# Side-chain swaps in a minibinder against an archaeal 4VR protein

The target is a 4-vinyl reductase (4VR) domain-containing protein from a Candidatus Jordarchaeia archaeon.

Target sequence: MSMIDANLAVLFLKQSFEDVGKVFGPSYIKLLVDYAKQFEAEKLGELPPAEIQTLDDVVNYILKNLDRYPRGYCALVFGNAKADSKIEGATGAAWKRSGLNALKQLMQASGLLGETLELKEALEKSQEFAKSINMAAQLQFIKESEDTVSVVVEKCPFTDSCEAFDREGISRVAGRRECANLICYTAAAQLVTGKQCDYSLVRNEGKCVGKIFLV

Starting minibinder: MKTAFEILQEKAQKLIEKKKNTTSKEEKKKLNKQIIKVLLAMIFYLAWAFGGKVTVSDFNDALS

The predicted pose of the binder on its target:
């Protein structure tokens, strides 16, 4: 089984969502917390105490209960995605655009776009980074050609949140399953190859099989 | 107060400037590895901070 350190994954998401709160404001964080509490309650079979109201509160509650639900980080992933589906705002769009523009400018200034790696090597470096921050599923990359790498995920540690996304129809493009990990790896592949990339994915009973390919 | 993304952005800027002032091929290779790691951190931050709403199309548009 591909394992991540659940404590470190929860703490990474806490730090990320503290920043999301700075961008979207306290109303967004309240929704995130409420939805994370609902998800955790489903997994534990009991309601969290009423005094759990802040991001810090729900994070500490999840950490305290990792022995009962070792994938407690999924509650935060779900809470954020559902909160996002309920709030429309120019601030979020502007922040996304600003962040992507900053990334583009840095990539251009870095000189790396003209020094390409093979697609598989780029994906392996991305997985090394994901492991270093405890957000990796254990992926197998199988080179099919210079332009295509197959991806297999036997036991994804984020399956519980993905199943909840499917049940609630959260953040899905018609006819296409969105995967934060494959989005990250595909974007990373664009960075180091200097070429447009895309992916496909089929998920069946916790097993994901897909491809990442040059366009 | 700076977000983690802004901190990573500043770190990348400093490493890129250091690379521009370096003539050693070996040192440039080491700096490239560090720059790639920081850029990967920024990519992962954008994808995870926005849940599933940041798509491959968003990155394609930014990188094209």
């Amino acid at each position: 089984m591909s394992m991540i350190d659940a404590n470190l994954a929860v703490l990474f998401l806490k730090q990320s969502f503290e920043d999301v709160g700075k961008v979207f404001g306290p109303s967004y964080i309240k929704l995130l917390v409420d939805y994370a509490k609902q998800f955790e309650a489903e997994k534990l079979g009991e309601l969290p105490p009423a005094e759990i109201q802040t991001l810090d509160d729900v994070v500490n509650y999840i950490l305290k209960n990792l022995d009962r639900y070792p994938r407690g980080y999924c509650a935060l992933v779900f809470g954020n995605a559902k909160a996002d589906s309920k709030i429309e705002g120019a601030t979020g769009a502007a922040w996304k655009r600003s962040g992507l523009n900053a990334l583009k400018q840095l990539m251009q200034a870095s000189g790396l776009l003209g020094e390409t790696l093979e697609l598989k090597e780029a994906l392996e470096k991305s997985q090394e980074f994901a492991k270093s921050i405890n957000m990796a599923a254990q992926l197998q990359f199988i080179k099919e050609s210079e332009d295509t790498v197959s991806v297999v995920v036997e036991k994804c540690p984020f399956t519980d949140s993905c199943e909840a996304f499917d049940r609630e129809g959260i953040s899905r493009v018609a006819g296409r399953r969105e995967c934060a990990n494959l989005i990250c790896y595909t974007a990373a592949a664009q960075l180091v190859t200097g070429k447009q990339c895309d992916y496909s994915l089929v998920r069946n009973e916790g097993k994901c099989v897909g491809k990442i390919f040059l366009v | 107060m700076k977000t983690a993304f802004e901190i990573l952005q500043e770190k990348a800027q400093k490493l890129i400037e250091k690379k521009k002032n370096t003539t050693s091929k070996e040192e440039k290779k080491k700096l490239n590895k560090q720059i790639i790691k920081v850029l990967l951190a920024m990519i992962f931050y954008l994808a995870w901070a926005f849940g599933g709403k940041v798509t491959v199309s968003d990155f394609n548009d930014a990188l094209s």

All structures and binding effects described here were computed, and none were measured.

## Round 1: W48→F

Swapping W48→F in the binder's second helix left computed binding about the same. Tryptophan had rested against target F12, V77, M135, F158 and A180. The smaller ring still reached these residues apart from V77, which may explain why it served equally well. The starting design remained the current lead.

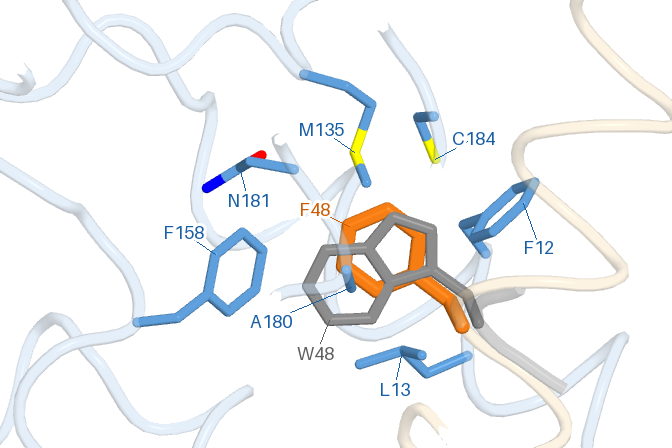
W48→F near target F12, M135, F158 and A180, with the old side chain gray, the new one orange and target residues blue. Each close-up shows one of several predicted models, with close polar atoms joined by dashes; the text follows the consensus of the predictions, so the two can differ.

## Round 2: T55→V

The binder loop swap T55→V ranked level with the current lead and was not kept. Threonine only grazed target E178 and I183, as did the similarly shaped valine, which also brushed V173. The hydroxyl apparently contributed little.

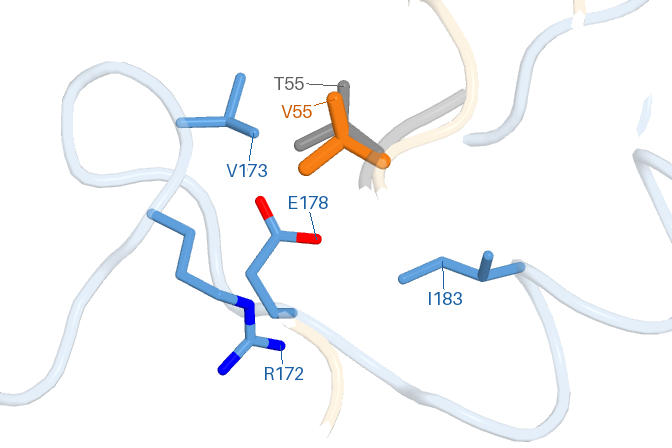
T55→V beside target V173, E178 and I183.

## Round 3: L40→E

L40→E, in binder helix 2, made no clear difference to predicted binding, so leucine stayed. Glutamate preserved the contacts with target F129 and A188 and added a hydrogen bond to S126. That bond may have just offset the cost of bringing a charge against nonpolar surface.

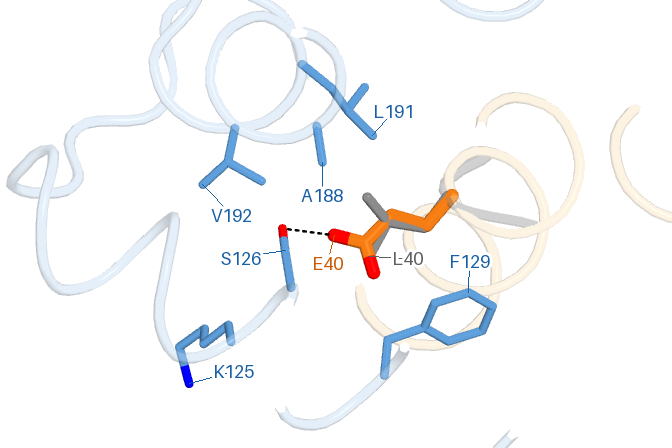
L40→E among target S126, F129 and A188.

## Round 4: W48→I

With W48→I, the design ranked about the same, and tryptophan was retained. Isoleucine gave up the ring's packing and only skimmed target L13, F17, N80 and M135, while binder A49 lost its backbone hydrogen bond to target N80. The contacts do not explain why this cost so little.

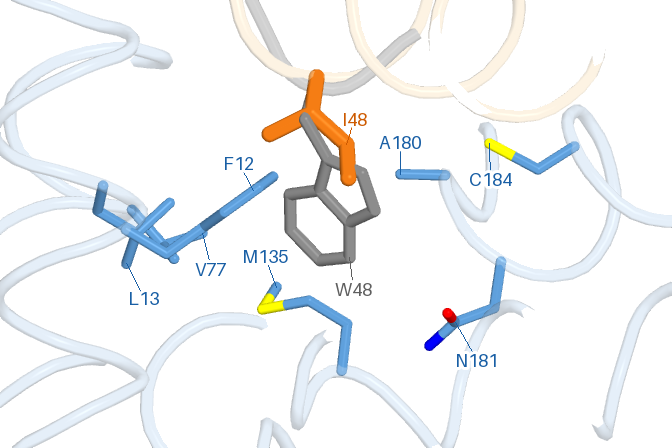
W48→I near target F12, L13, V77 and M135.

## Round 5: K53→H and V54→D

Together, the binder loop swaps K53→H and V54→D left computed binding essentially unchanged, and neither was kept. Histidine lay against target R176 in place of lysine's salt bridge to D84. Aspartate scarcely reached target K96, which valine had leaned on, and binder D58 lost its salt bridge to that lysine. New contacts from binder F50 to target V20 and V23 may have compensated.

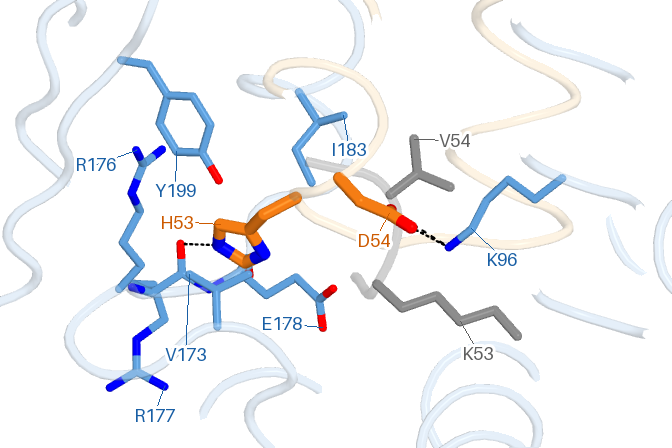
K53→H and V54→D near target K96 and R176, with the old binder laid onto the new pose.

## Round 6: F59→L

F59→L, in binder helix 3, neither raised nor lowered the ranking appreciably and was set aside. Phenylalanine had spanned target L100, L103, I183 and A187, whereas leucine held only A187. A new backbone hydrogen bond from binder G51 to target R172 may have balanced the loss.

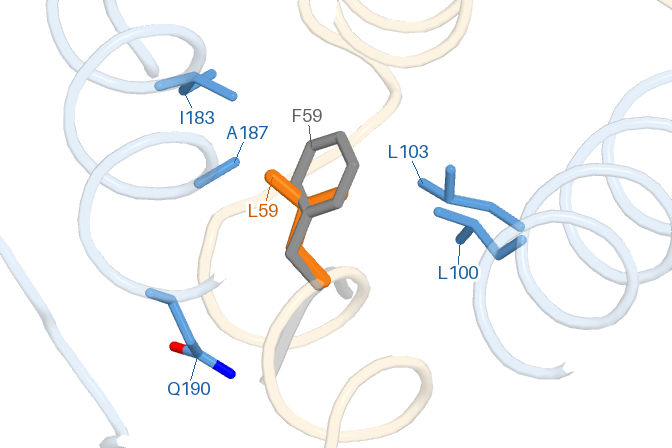
F59→L among target L100, L103, I183 and A187.

## Round 7: I36→R

Computed binding went up with I36→R in binder helix 2, and this design became the current lead. Isoleucine had touched target L112, while the long, positively charged arginine formed a salt bridge with E115. Binder L46 also gained contact with target L103. A polar side chain plausibly suited this spot beside an acidic loop residue better than a purely hydrophobic one.

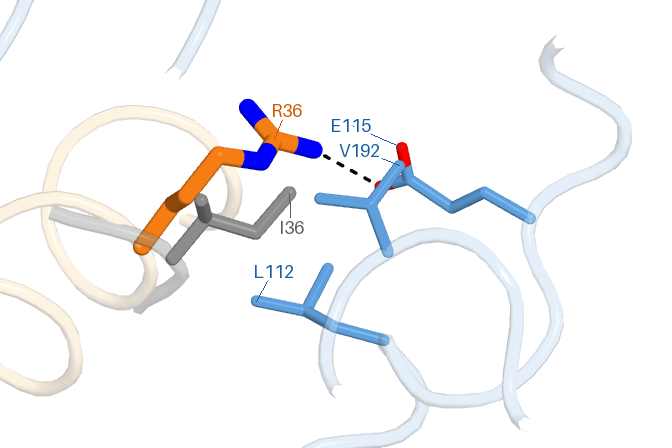
I36→R beside target L112 and E115.

## Round 8: L63→Y

L63→Y, near the binder's C-terminus, had no clear predicted effect and was dropped. Like leucine, tyrosine lay against target M107 and Q190, and it added hydrogen bonds to the backbone of A187 and L191. Such bonds often replace ones made with water, which could explain the lack of gain.

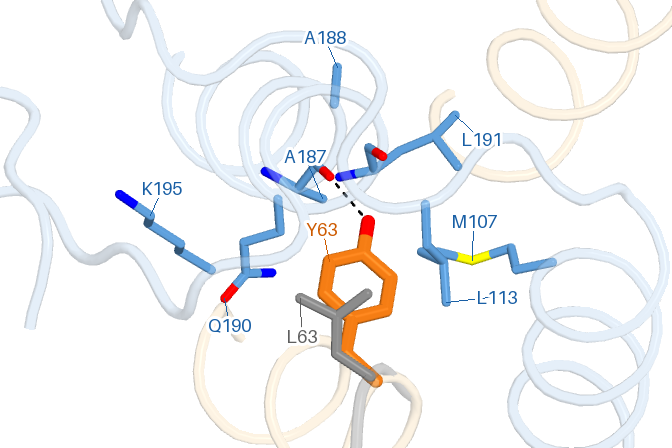
L63→Y near target M107, A187, Q190 and L191.

## Round 9: N60→L

N60→L, in binder helix 3, was predicted to destabilize the complex, so asparagine stayed. Its amide had hydrogen-bonded to target Q190 and the backbone of C197, and it also touched Q196. Leucine, similar in size but nonpolar, merely rested against C197. Losing those hydrogen bonds was the likely cost.

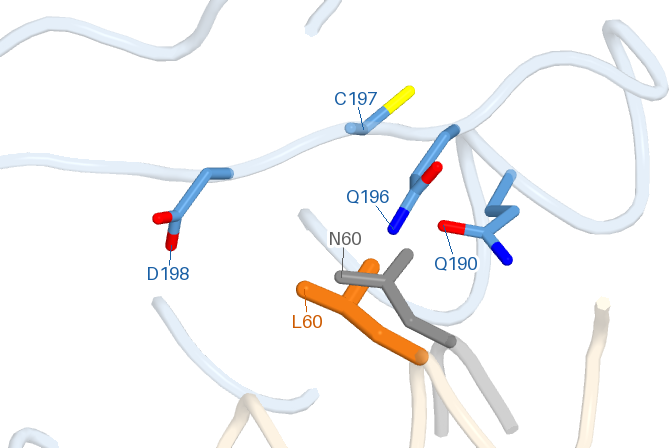
N60→L beside target Q190, Q196 and C197.

## Round 10: A49→V

The design carrying A49→V in helix 2 was expected to be a stronger binder and took over as the current lead. Alanine had made only glancing contact with target S16, F17, V20 and N80. Valine settled against S16, V20 and W95, and its backbone hydrogen-bonded to N80. The extra methyl groups probably filled space that alanine had left empty.

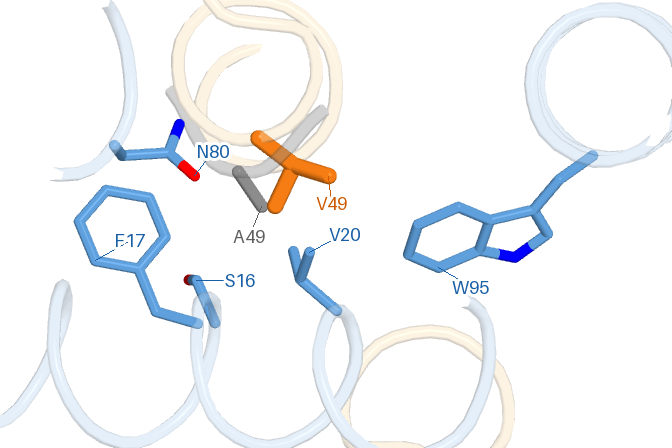
A49→V among target S16, V20, N80 and W95.

## Round 11: K53→P and N60→L

Combining K53→P with N60→L sent computed binding sharply down, and both were discarded. Lysine had formed a salt bridge with target D84 and hydrogen bonds involving D84, I87 and K96, whereas proline touched only S171. Leucine again lost asparagine's hydrogen bonds, this time lying against target T186 and Y199. Since N60→L had been unfavorable on the previous lead, it probably shared the blame. Proline may have added strain in the loop, but it was not tested alone.

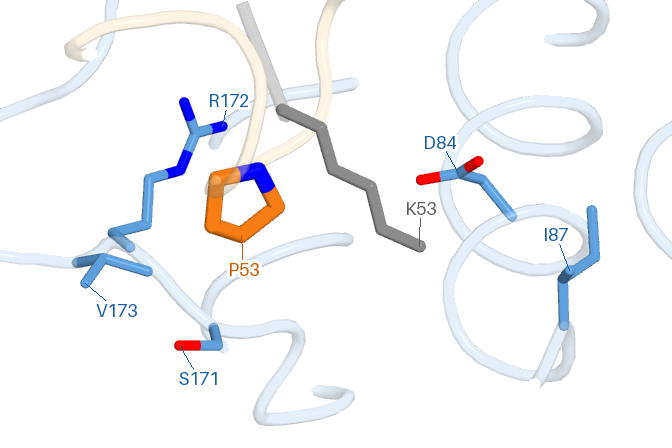
K53→P near target D84, I87 and S171.

## Round 12: T55→S and N60→Q

The pair T55→S and N60→Q ranked higher and was carried forward in the current lead. Threonine had brushed target I183, while serine made no lasting contact. Glutamine preserved the contact with target Q196 and the hydrogen bond to the C197 backbone, and now bonded to Q190 through its own backbone. Binder L40 and I43 also gained contact with target L191. Retaining an amide at position 60 fit the earlier leucine results, but neither swap could be credited separately.

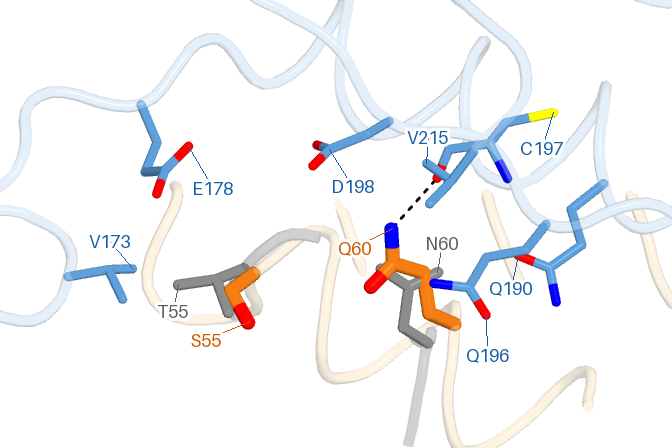
N60→Q and T55→S with target E178, Q190, Q196 and C197.

## Round 13: K53→G

Predicted binding held steady with K53→G, which was not adopted. Glycine lost the salt bridge to target D84 and only grazed K96, and binder D58 lost its own bridge to target K96. As in round 5, these charge pairs appeared dispensable.

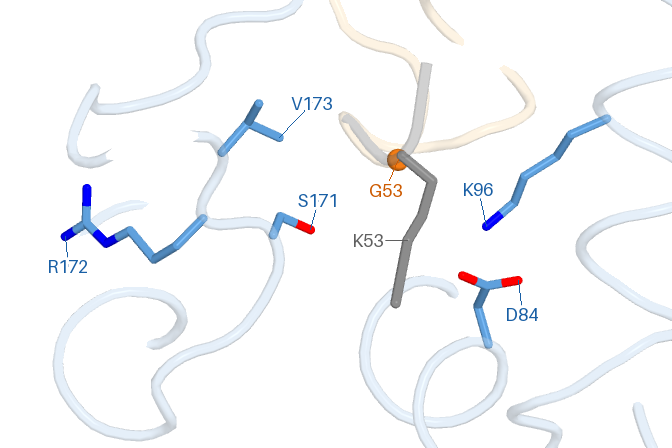
K53→G near target D84 and K96.

## Round 14: L39→N

L39→N, in binder helix 2, ranked far lower and was rejected. Leucine had nestled against target L106, M107 and L191. The asparagine design could not be placed reliably on the target, so its contacts were unknown. A polar amide was probably a poor match for that hydrophobic patch.

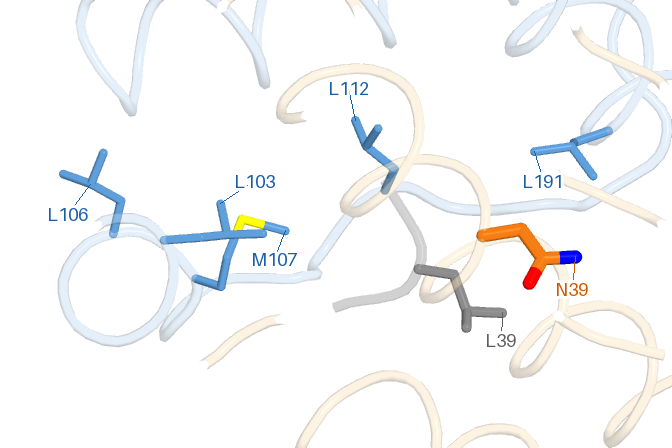
L39→N with target L106, M107 and L191.

## Round 15: A41→M

A41→M, also in helix 2, produced no real shift in computed binding, and alanine stayed. Methionine lay against target F129, which alanine had hardly reached. Binder L40 and F44 already contacted that ring, so further coverage may have offered little.

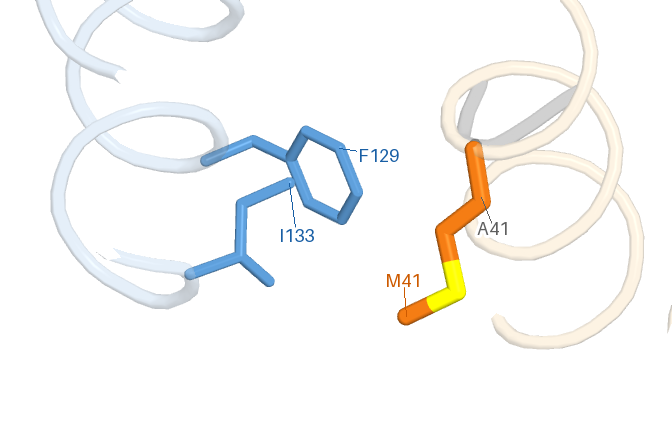
A41→M beside target F129 and I133.

## Round 16: Q9→W

In binder helix 1, Q9→W ranked alongside the current lead without replacing it. Tryptophan kept glutamine's contact with target L106 and added A102, while binder W48 lost touch with target N181. The added bulk brought no evident benefit.

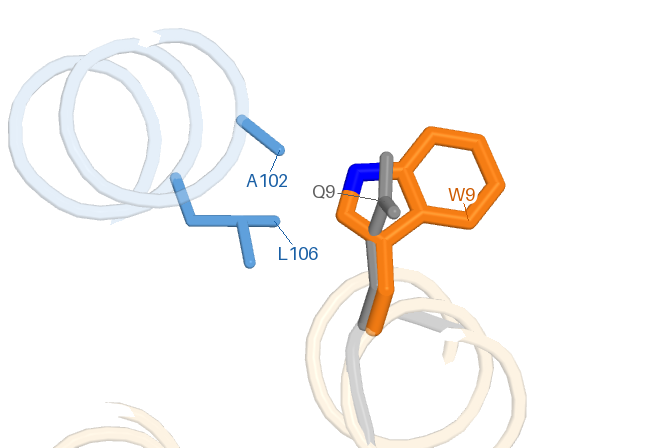
Q9→W beside target A102 and L106.

## Round 17: V56→Y

V56→Y, in binder helix 3, was predicted to destabilize the complex greatly, so valine stayed. Valine had fitted against target T186, D198 and Y199. Tyrosine kept those contacts, reached I183 and A187, and hydrogen-bonded to Q190 and the T186 backbone. Farther away, however, binder R36 lost packing with target L112 and E115, and binder L40 with target L191. The large ring may have shifted the binder, costing more than it gained locally.

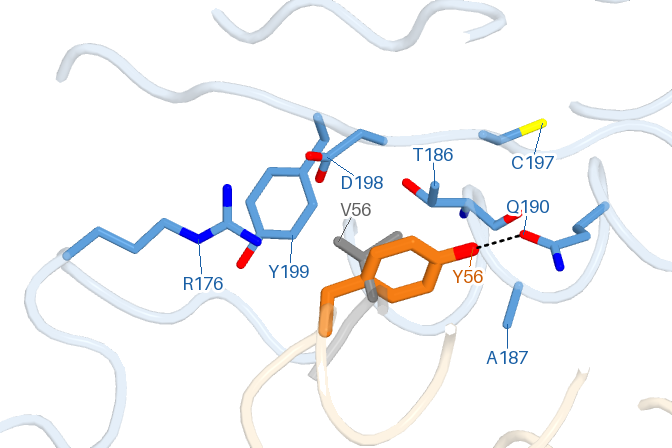
V56→Y among target T186, Q190, D198 and Y199.

## Round 18: R36→H

R36→H left the ranking about where it was, and arginine was retained. In the current lead, arginine touched target L112, E115 and L191 and formed a salt bridge with E115, whereas histidine touched only L112. The salt bridge alone therefore seemed unlikely to explain round 7's gain. Both residues are more polar than isoleucine, which may have mattered more.

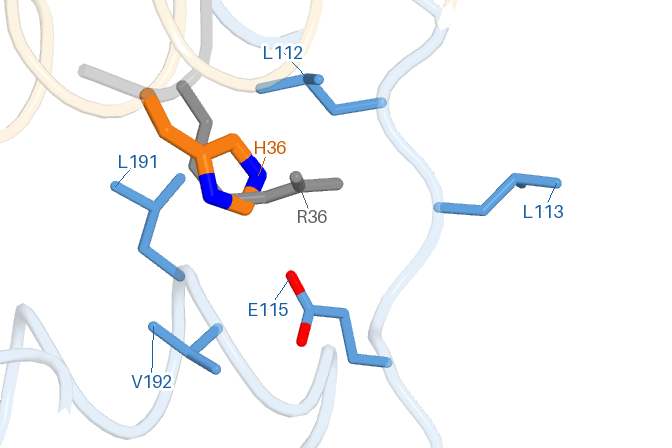
R36→H near target L112, E115 and L191.

## The final design

The best design came from round 12 and carried I36→R, A49→V, T55→S and N60→Q. It ranked far higher than the start, and its interface was predicted with confidence.

Final minibinder: MKTAFEILQEKAQKLIEKKKNTTSKEEKKKLNKQIRKVLLAMIFYLAWVFGGKVSVSDFQDALS

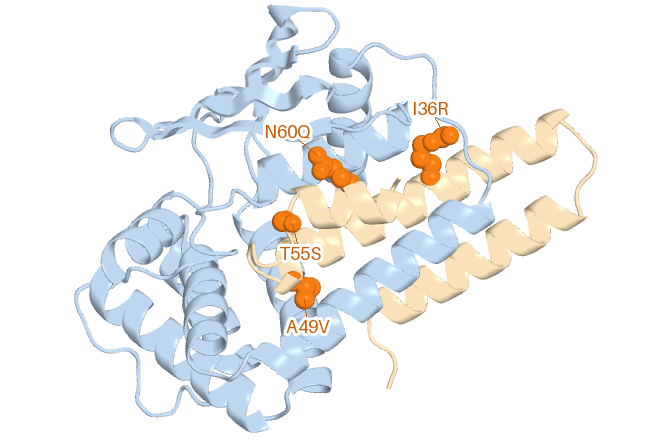
The final complex, with the target pale blue, the binder pale orange and the side chains that differ from the start as orange spheres.

## What this target wants from a binder

The predictions favored a hydrophobic center, with leucine at binder position 39 against target L106, M107 and L191. Binder M42, I43, F44 and L46 extended this surface in the models, though they were never varied. Position 49 did better with valine than alanine beside target S16 and W95, and position 56 favored compact valine against target T186, D198 and Y199.

Polar side chains were preferred at position 60, as an amide able to bond to the target's C197 backbone, and at position 36, as arginine or histidine near target L112 and E115. Positions 9, 40, 41, 48, 55, 59 and 63 tolerated the swaps tried, and position 53 did not need its charge.

The predictions argued against asparagine at 39, a bulky ring at 56 and leucine at 60, especially alongside proline at 53. Extra contacts alone were no assurance of stronger computed binding.